The target is a DUF2442 domain-containing protein from Bacteroidota.

Target sequence: MNTLNKETDKKSNDSIDRLIFEQKLRIKTLHIDKDLDLLLLIFNNGNVLKVKLSDYPRLKEADNSQLLDWQLINGGVGIHWGSLDEDLSLKGFIKTSALNKMMRNLMGQDNDESFVV

Starting antibody Fv, with VH and VL each numbered sequentially: VH: DVQLQESGPSLVKPSQTLSLTCSVTGDSIKNKVWSWIRKFPGNRLEYMGYVFTPRYPFYNPSLKSRISITRDTSKNQYYLDLNSVTTEDTATYYCANLSLGYWGQGTLVTVSA VL: DIVLTQSPATLSVTPGNSVSLSCRASQSVIDFFHWYQQKSHESPRLLIKYVSTRASGIPSRFRGRGRGTRFRLSINSVETEDFGMYFCQQGLELPDTFGGGTKLEIK

All structures and binding outcomes described here are computed predictions, and none has been measured.

Round 1 introduces VH N31G + VH S99A + VL I30Y + VL F32E, and the variant is predicted to bind far more tightly than the starting design. In CDR-L1, VL Ile30 only grazes the target loop at Asn74 and Gly75, whereas the larger tyrosine lies against both residues. VL Phe32 rests on target Arg26, while its replacement, glutamate, contacts target Asn44 and hydrogen bonds to it. VL Tyr50 also gains a bond to the backbone of that asparagine and leaves target Lys24.

VH mostly gives up contacts. VH Ala99 in CDR-H3 still meets target Asn45 but lacks the serine's hydrogen bond, VH Gly31 in CDR-H1 stays marginal, and VH Val33 loses its packing and backbone bond with target Gly46. The VL contacts plausibly account for the gain, although no mutation is isolated. All four carry forward in the reference, the best design so far, on which each new round is built and judged.

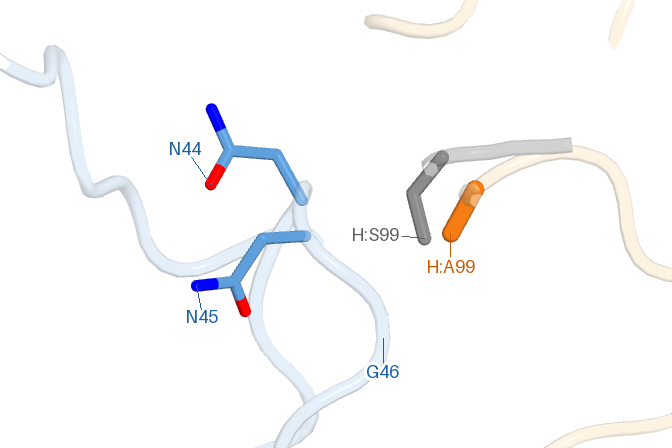
VH S99A is shown near target Asn44, Asn45 and Gly46, with the old side chain gray, the new one orange and target residues blue. In every panel, a dashed line is a polar contact in that particular model; the text goes by what most predictions agree on, which may be fewer bonds.

Round 2 makes VH F52L, which is predicted to bind more tightly. The CDR-H2 phenylalanine lies on target Leu40 and Val48, and leucine shifts the contact to Ile42 and Val48. These strand residues form an aliphatic patch, which a smaller, branched side chain may fit better than a flat ring. Although VH Tyr56 loses touch with target Leu38, the variant becomes the reference.

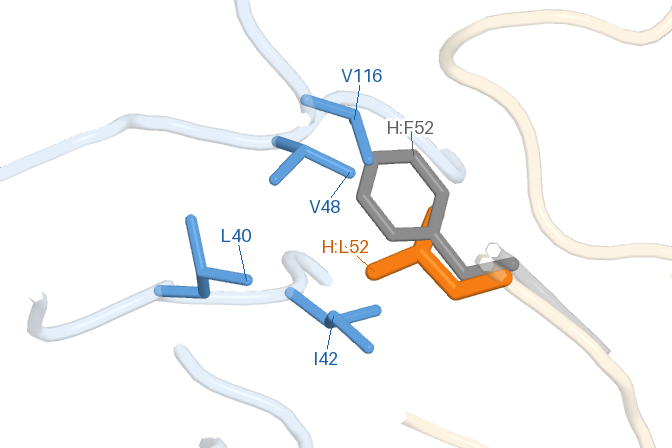
VH F52L is shown with target Leu40, Ile42, Val48 and Val116.

Round 3 tests VL S52D, and predicted binding is about the same. Neither serine nor aspartate at this CDR-L2 position makes a lasting contact with the target, so the added charge has no evident partner. The reference is kept.

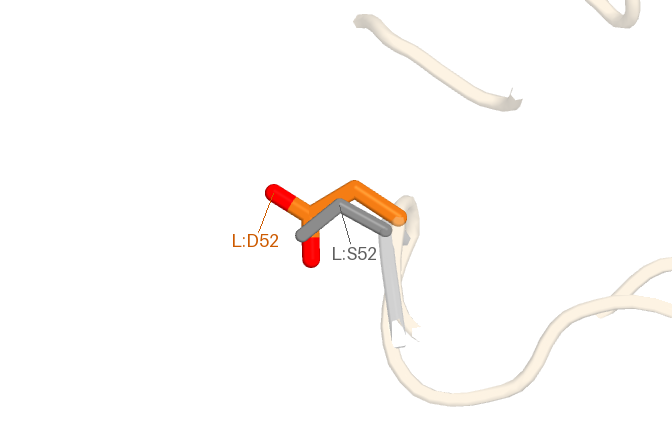
VL S52D is shown, with no target residue near enough to draw.

With VL L94G, in round 4, the Fv is predicted to bind far more weakly. VL Leu94 in CDR-L3 lies against target Lys28 and Thr29, where it can cover the nonpolar parts of both side chains. Glycine removes that cover and may loosen the loop. The variant cannot be placed reliably on the target, so this explanation is inferred from the old contacts. Leucine stays.

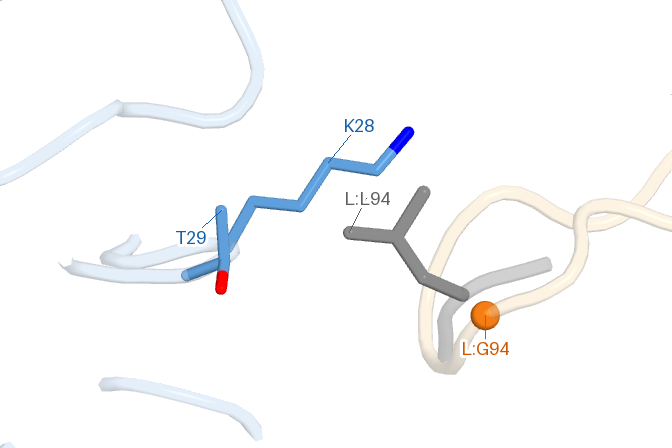
VL L94G is overlaid on the reference pose beside target Lys28 and Thr29.

Round 5 tries VH P57H, with essentially no change in predicted binding. Proline and histidine both just brush target His31 from CDR-H2. Neighboring VH Tyr56 regains contact with target Leu38, to no apparent benefit, and the mutation is not adopted.

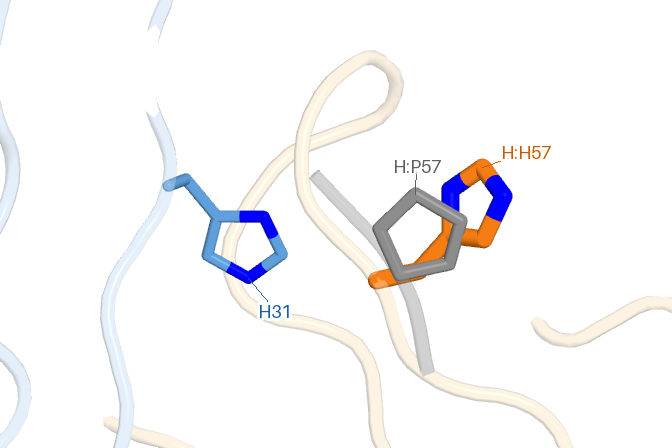
VH P57H is shown next to target His31.

Round 6 combines VH T53M + VH Y56W + VL Y30Q + VL L92E, giving a design predicted to bind much more weakly. CDR-H2 gains packing, as VH Met53 reaches target Phe115 and VH Trp56 spreads onto target Leu36 and Leu38. However, the hydrogen bond from VH Tyr56 to target Asp33 disappears. VL Gln30 keeps target Asn74 but loses Gly75, and VL Glu92 scarcely reaches that glycine, which the leucine covered.

The bonds from VL Tyr50 to target Asn44 and from VL Gly91 to target Lys28 also go, although VL Asp31 gains a salt bridge to target Arg26. Added bulk seems a poor exchange for several hydrogen bonds, but the loss cannot be assigned to one mutation. The reference stands.

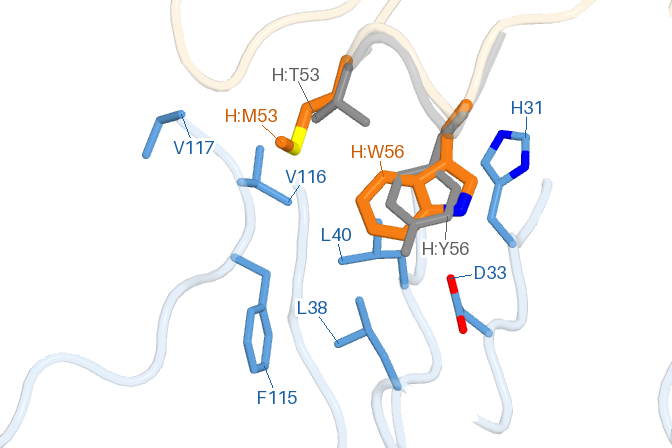
VH Y56W + VH T53M are shown with target His31, Asp33, Leu38, Leu40 and Phe115.

Round 7 makes VH Y50H + VH R55N + VH Y56K + VL Y30P, and the prediction is that it binds far more weakly. In the reference, VH Tyr50 hydrogen bonds to target His31 and rests on Thr29 and Ile42, while VH Arg55 and VH Tyr56 hold target Asp33 through a salt bridge and a hydrogen bond. All three CDR-H2 side chains are replaced at once, along with the VL ring that covers target Asn74 and Gly75. No dependable arrangement of the complex emerges, probably because so many complementary groups are missing. None of these mutations is kept.

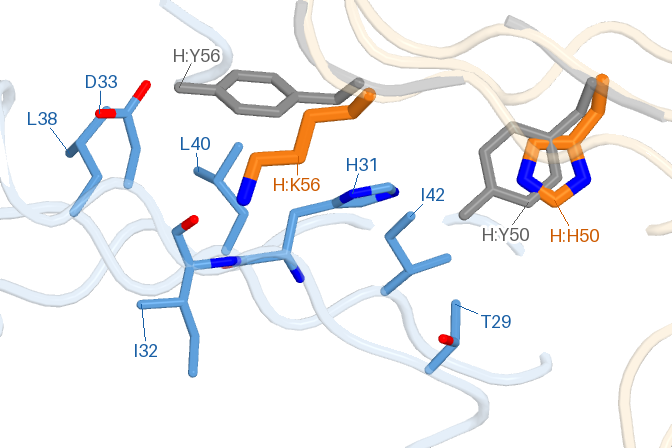
VH Y56K + VH Y50H are overlaid on the reference pose near target Thr29, His31, Asp33, Leu40 and Ile42.

In round 8, VH L52H + VH R55L + VL E32Q + VL L94F is predicted to bind more weakly. VH Leu55 cannot form the arginine's salt bridge to target Asp33, and the more polar VH His52 keeps target Val48 but loses Ile42. VL Gln32 preserves the hydrogen bond to target Asn44, while VL Phe94 retains target Lys28 and Thr29 and adds Ile42.

Elsewhere, VH Val33 recovers its backbone bond to target Gly46, but VH Tyr50 loses packing and VL Tyr50 loses its bond to target Asn44. The missing charge pair and the polar ring on a hydrophobic patch are both plausible costs. The reference is unchanged.

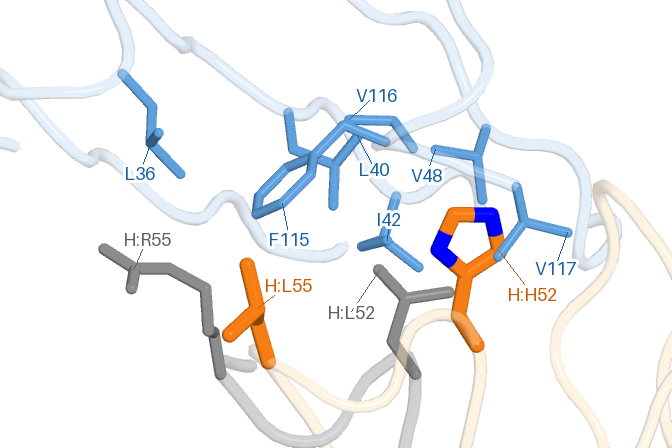
VH L52H + VH R55L are shown with target Leu36, Leu40, Ile42 and Val48.

Round 9 introduces VH T53I + VH R55S + VL Y50F + VL L94V, and this Fv is predicted to bind far more weakly. VH Ser55 makes no stable contact where arginine reached target Asp33 and Leu36. VL Phe50 lacks the hydroxyl needed to bond to the backbone of target Asn44 and lies against Lys24 instead. The shorter VL Val94 only skims target Lys28. New packing between VH Ile53 and target Val117 apparently cannot offset losses spread over three loops, and the set is dropped.

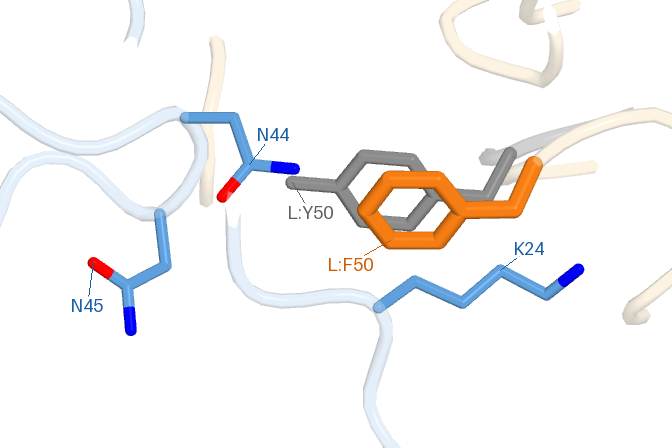
VL Y50F is shown with target Lys24, Asn44 and Asn45.

Round 10 tests VH V33F + VH Y56K + VL E32D + VL G91W, a combination predicted to bind much more weakly. Large rings replace VH Val33, which sits on target Ile42, and VL Gly91, whose backbone bonds to target Lys28. Lysine removes the aromatic face at VH position 56, and aspartate shortens the reach from VL position 32 toward target Asn44. Crowding and lost contacts are both possible, but the modelled placement is too uncertain to show either. The reference is retained.

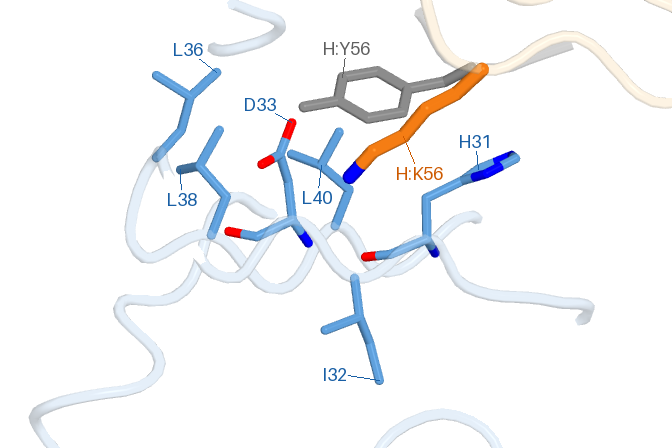
VH Y56K is overlaid on the reference pose near target His31, Asp33, Leu36, Leu38 and Leu40.

Round 11 makes VL L94W alone, and the design is predicted to bind far more weakly. The leucine's contact with target Lys28 and Thr29 gives way to a complex with no well-defined geometry. Since glycine is also costly here, the site appears to need a side chain of suitable size and shape, and the indole may be too large. Leucine again stays.

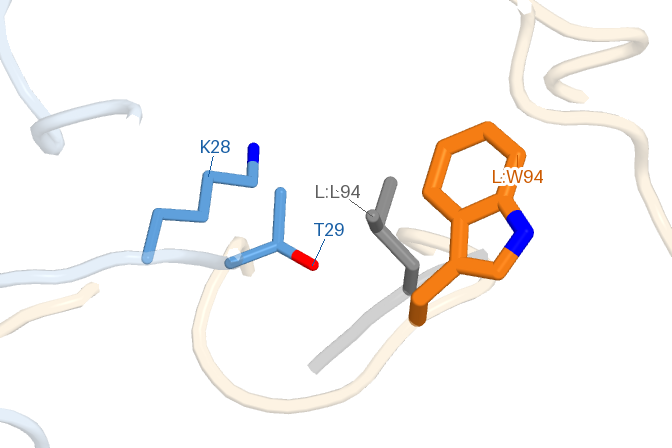
VL L94W is overlaid on the reference pose beside target Lys28 and Thr29.

For round 12, VH P57V + VH L100F + VL Y30H + VL Y50S leaves predicted binding about level. VL His30 covers target Asn74 and Gly75 as tyrosine does, suggesting that either ring serves. VL Ser50 gives up the packing and hydrogen bond at target Asn44, while both VH positions are peripheral before and after. VH Leu98 gains contact with target Lys28 and Gly46, as VH Leu52 leaves target Ile42 and VH Arg55 leaves target Leu36. These changes may cancel, and the reference is kept.

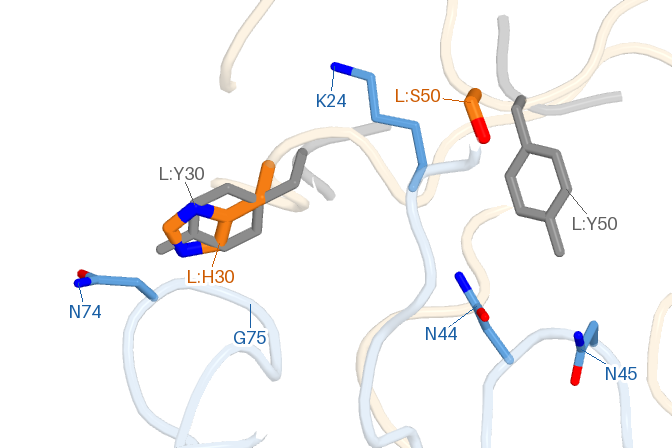
VL Y30H + VL Y50S are shown with target Lys24, Asn44, Asn45, Asn74 and Gly75.

Round 13 tries VH T53W, which is predicted to bind more weakly. The CDR-H2 threonine hardly reaches target Val117, whereas tryptophan settles against target Lys50. Meanwhile VH Tyr50 loses contact with target Thr29, so accommodating the large ring may disturb the fit nearby. Threonine is retained.

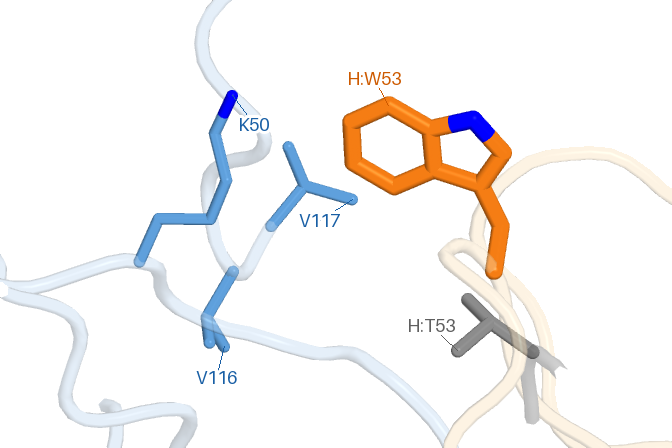
VH T53W is shown with target Lys50, Val116 and Val117.

Round 14 combines VH Y56W + VH P57I + VH L100E + VL E32D, and the result is predicted to bind far more weakly. VH Pro57 and VH Leu100 make little contact and were replaced without net cost in round 12. The likelier causes are therefore the replacement of VH Tyr56, bonded to target Asp33, and the shortening of VL Glu32, bonded to target Asn44. There is no trustworthy model of the new contacts to confirm this, and the set is discarded.

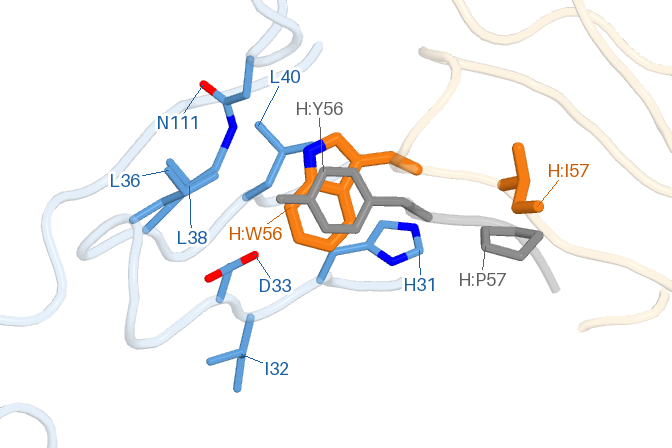
VH Y56W + VH P57I are overlaid on the reference pose near target His31, Asp33, Leu38, Leu40 and Asn111.

In round 15, VH Y56W + VH P57F + VL Y30S + VL E32S is likewise predicted to bind far more weakly. The tyrosine hydroxyl facing target Asp33 is again removed, and the two serines are probably too short to replace the ring on target Asn74 and Gly75 or the glutamate at target Asn44. The variant's position on the target is unresolved. Every design with VH Trp56 has fared poorly, though always alongside other mutations. The reference stands.

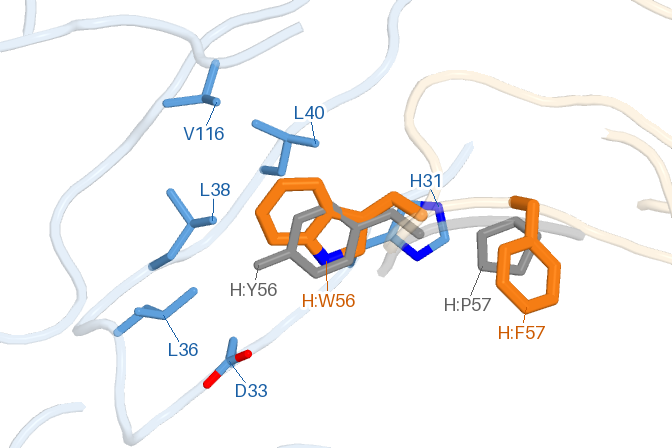
VH Y56W + VH P57F are overlaid on the reference pose near target His31, Asp33, Leu38, Leu40 and Val116.

Round 16 makes VL G91I, and the Fv is predicted to bind much more weakly. The backbone hydrogen bond from this CDR-L3 position to target Lys28 survives, so the contacts do not explain the result. A branched side chain may crowd the loop or strain a conformation that glycine allows. Glycine is kept.

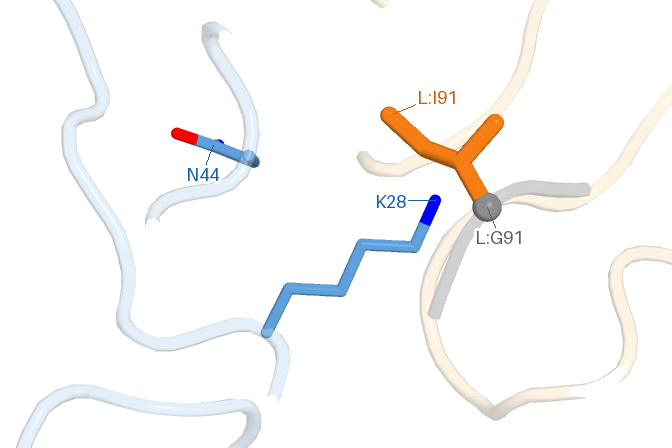
VL G91I is shown with target Lys28 and Asn44.

Round 17 introduces VH G101D + VL D31E + VL S52D + VL E93Q, and the variant is predicted to bind more tightly. In CDR-L1, VL Glu31 keeps the aspartate's salt bridge to target Lys24 and, being one methylene longer, also lies against the lysine. The other three positions have no persistent target contact before or after, and VL S52D was neutral alone.

VH Leu98 gains packing with target Lys28 and Gly46, VH Leu52 leaves target Ile42, and VL Tyr50 exchanges its hydrogen bond to target Asn44 for contact with Lys24. A closer fit around the two target lysines is a reasonable explanation, though no single mutation can take the credit. All four carry forward.

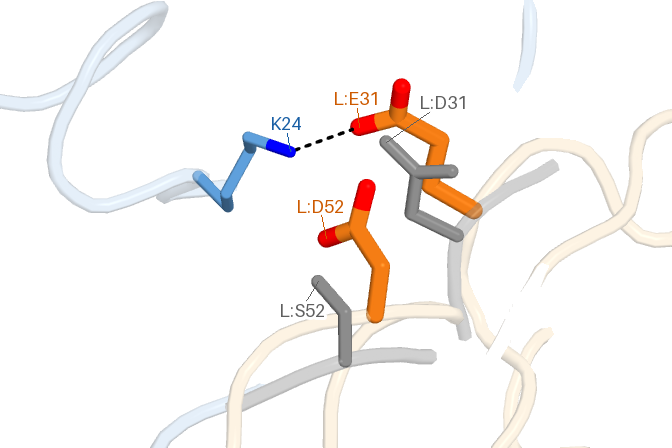
VL D31E + VL S52D are shown with target Lys24.

The best design overall thus carries VH N31G + F52L + S99A + G101D and VL I30Y + D31E + F32E + S52D + E93Q. It is predicted to bind far more tightly than the starting Fv, and its interface is modelled with confidence.

Final sequence: VH: DVQLQESGPSLVKPSQTLSLTCSVTGDSIKGKVWSWIRKFPGNRLEYMGYVLTPRYPFYNPSLKSRISITRDTSKNQYYLDLNSVTTEDTATYYCANLALDYWGQGTLVTVSA VL: DIVLTQSPATLSVTPGNSVSLSCRASQSVYEEFHWYQQKSHESPRLLIKYVDTRASGIPSRFRGRGRGTRFRLSINSVETEDFGMYFCQQGLQLPDTFGGGTKLEIK

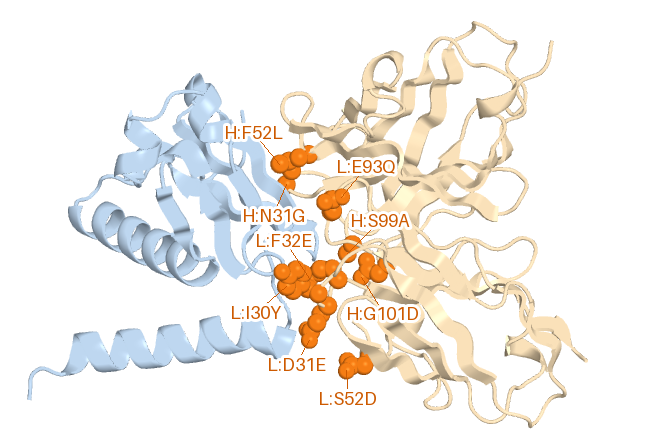
The whole final complex is shown with the target pale blue, the binder pale orange and side chains that differ from the start as orange spheres.

The predictions favor a binder that meets this target's polar groups with well-placed partners and covers its strands with moderately sized hydrophobic side chains. In VH, that means Tyr50 bonding to target His31, Arg55 and Tyr56 sharing target Asp33, Val33 on target Ile42, and Leu52 on target Val48. In VL, it means a ring at position 30 over target Asn74 and Gly75, Glu31 beside target Lys24, and a long hydrogen-bonding side chain such as Glu32 at target Asn44. Several of these preferences rest on combined mutations.

The largest effects of single mutations arise around target Lys28, which is held by VL Gly91, VL Leu94, VH Leu98 and a salt bridge from VL Asp96. Here the predictions favor keeping glycine at VL position 91 and leucine at VL position 94. They disfavor tryptophan at VH position 53 or VL position 94, and combinations that strip target Asp33 of either partner. Extra contact from a bulkier side chain is not enough by itself to improve predicted binding.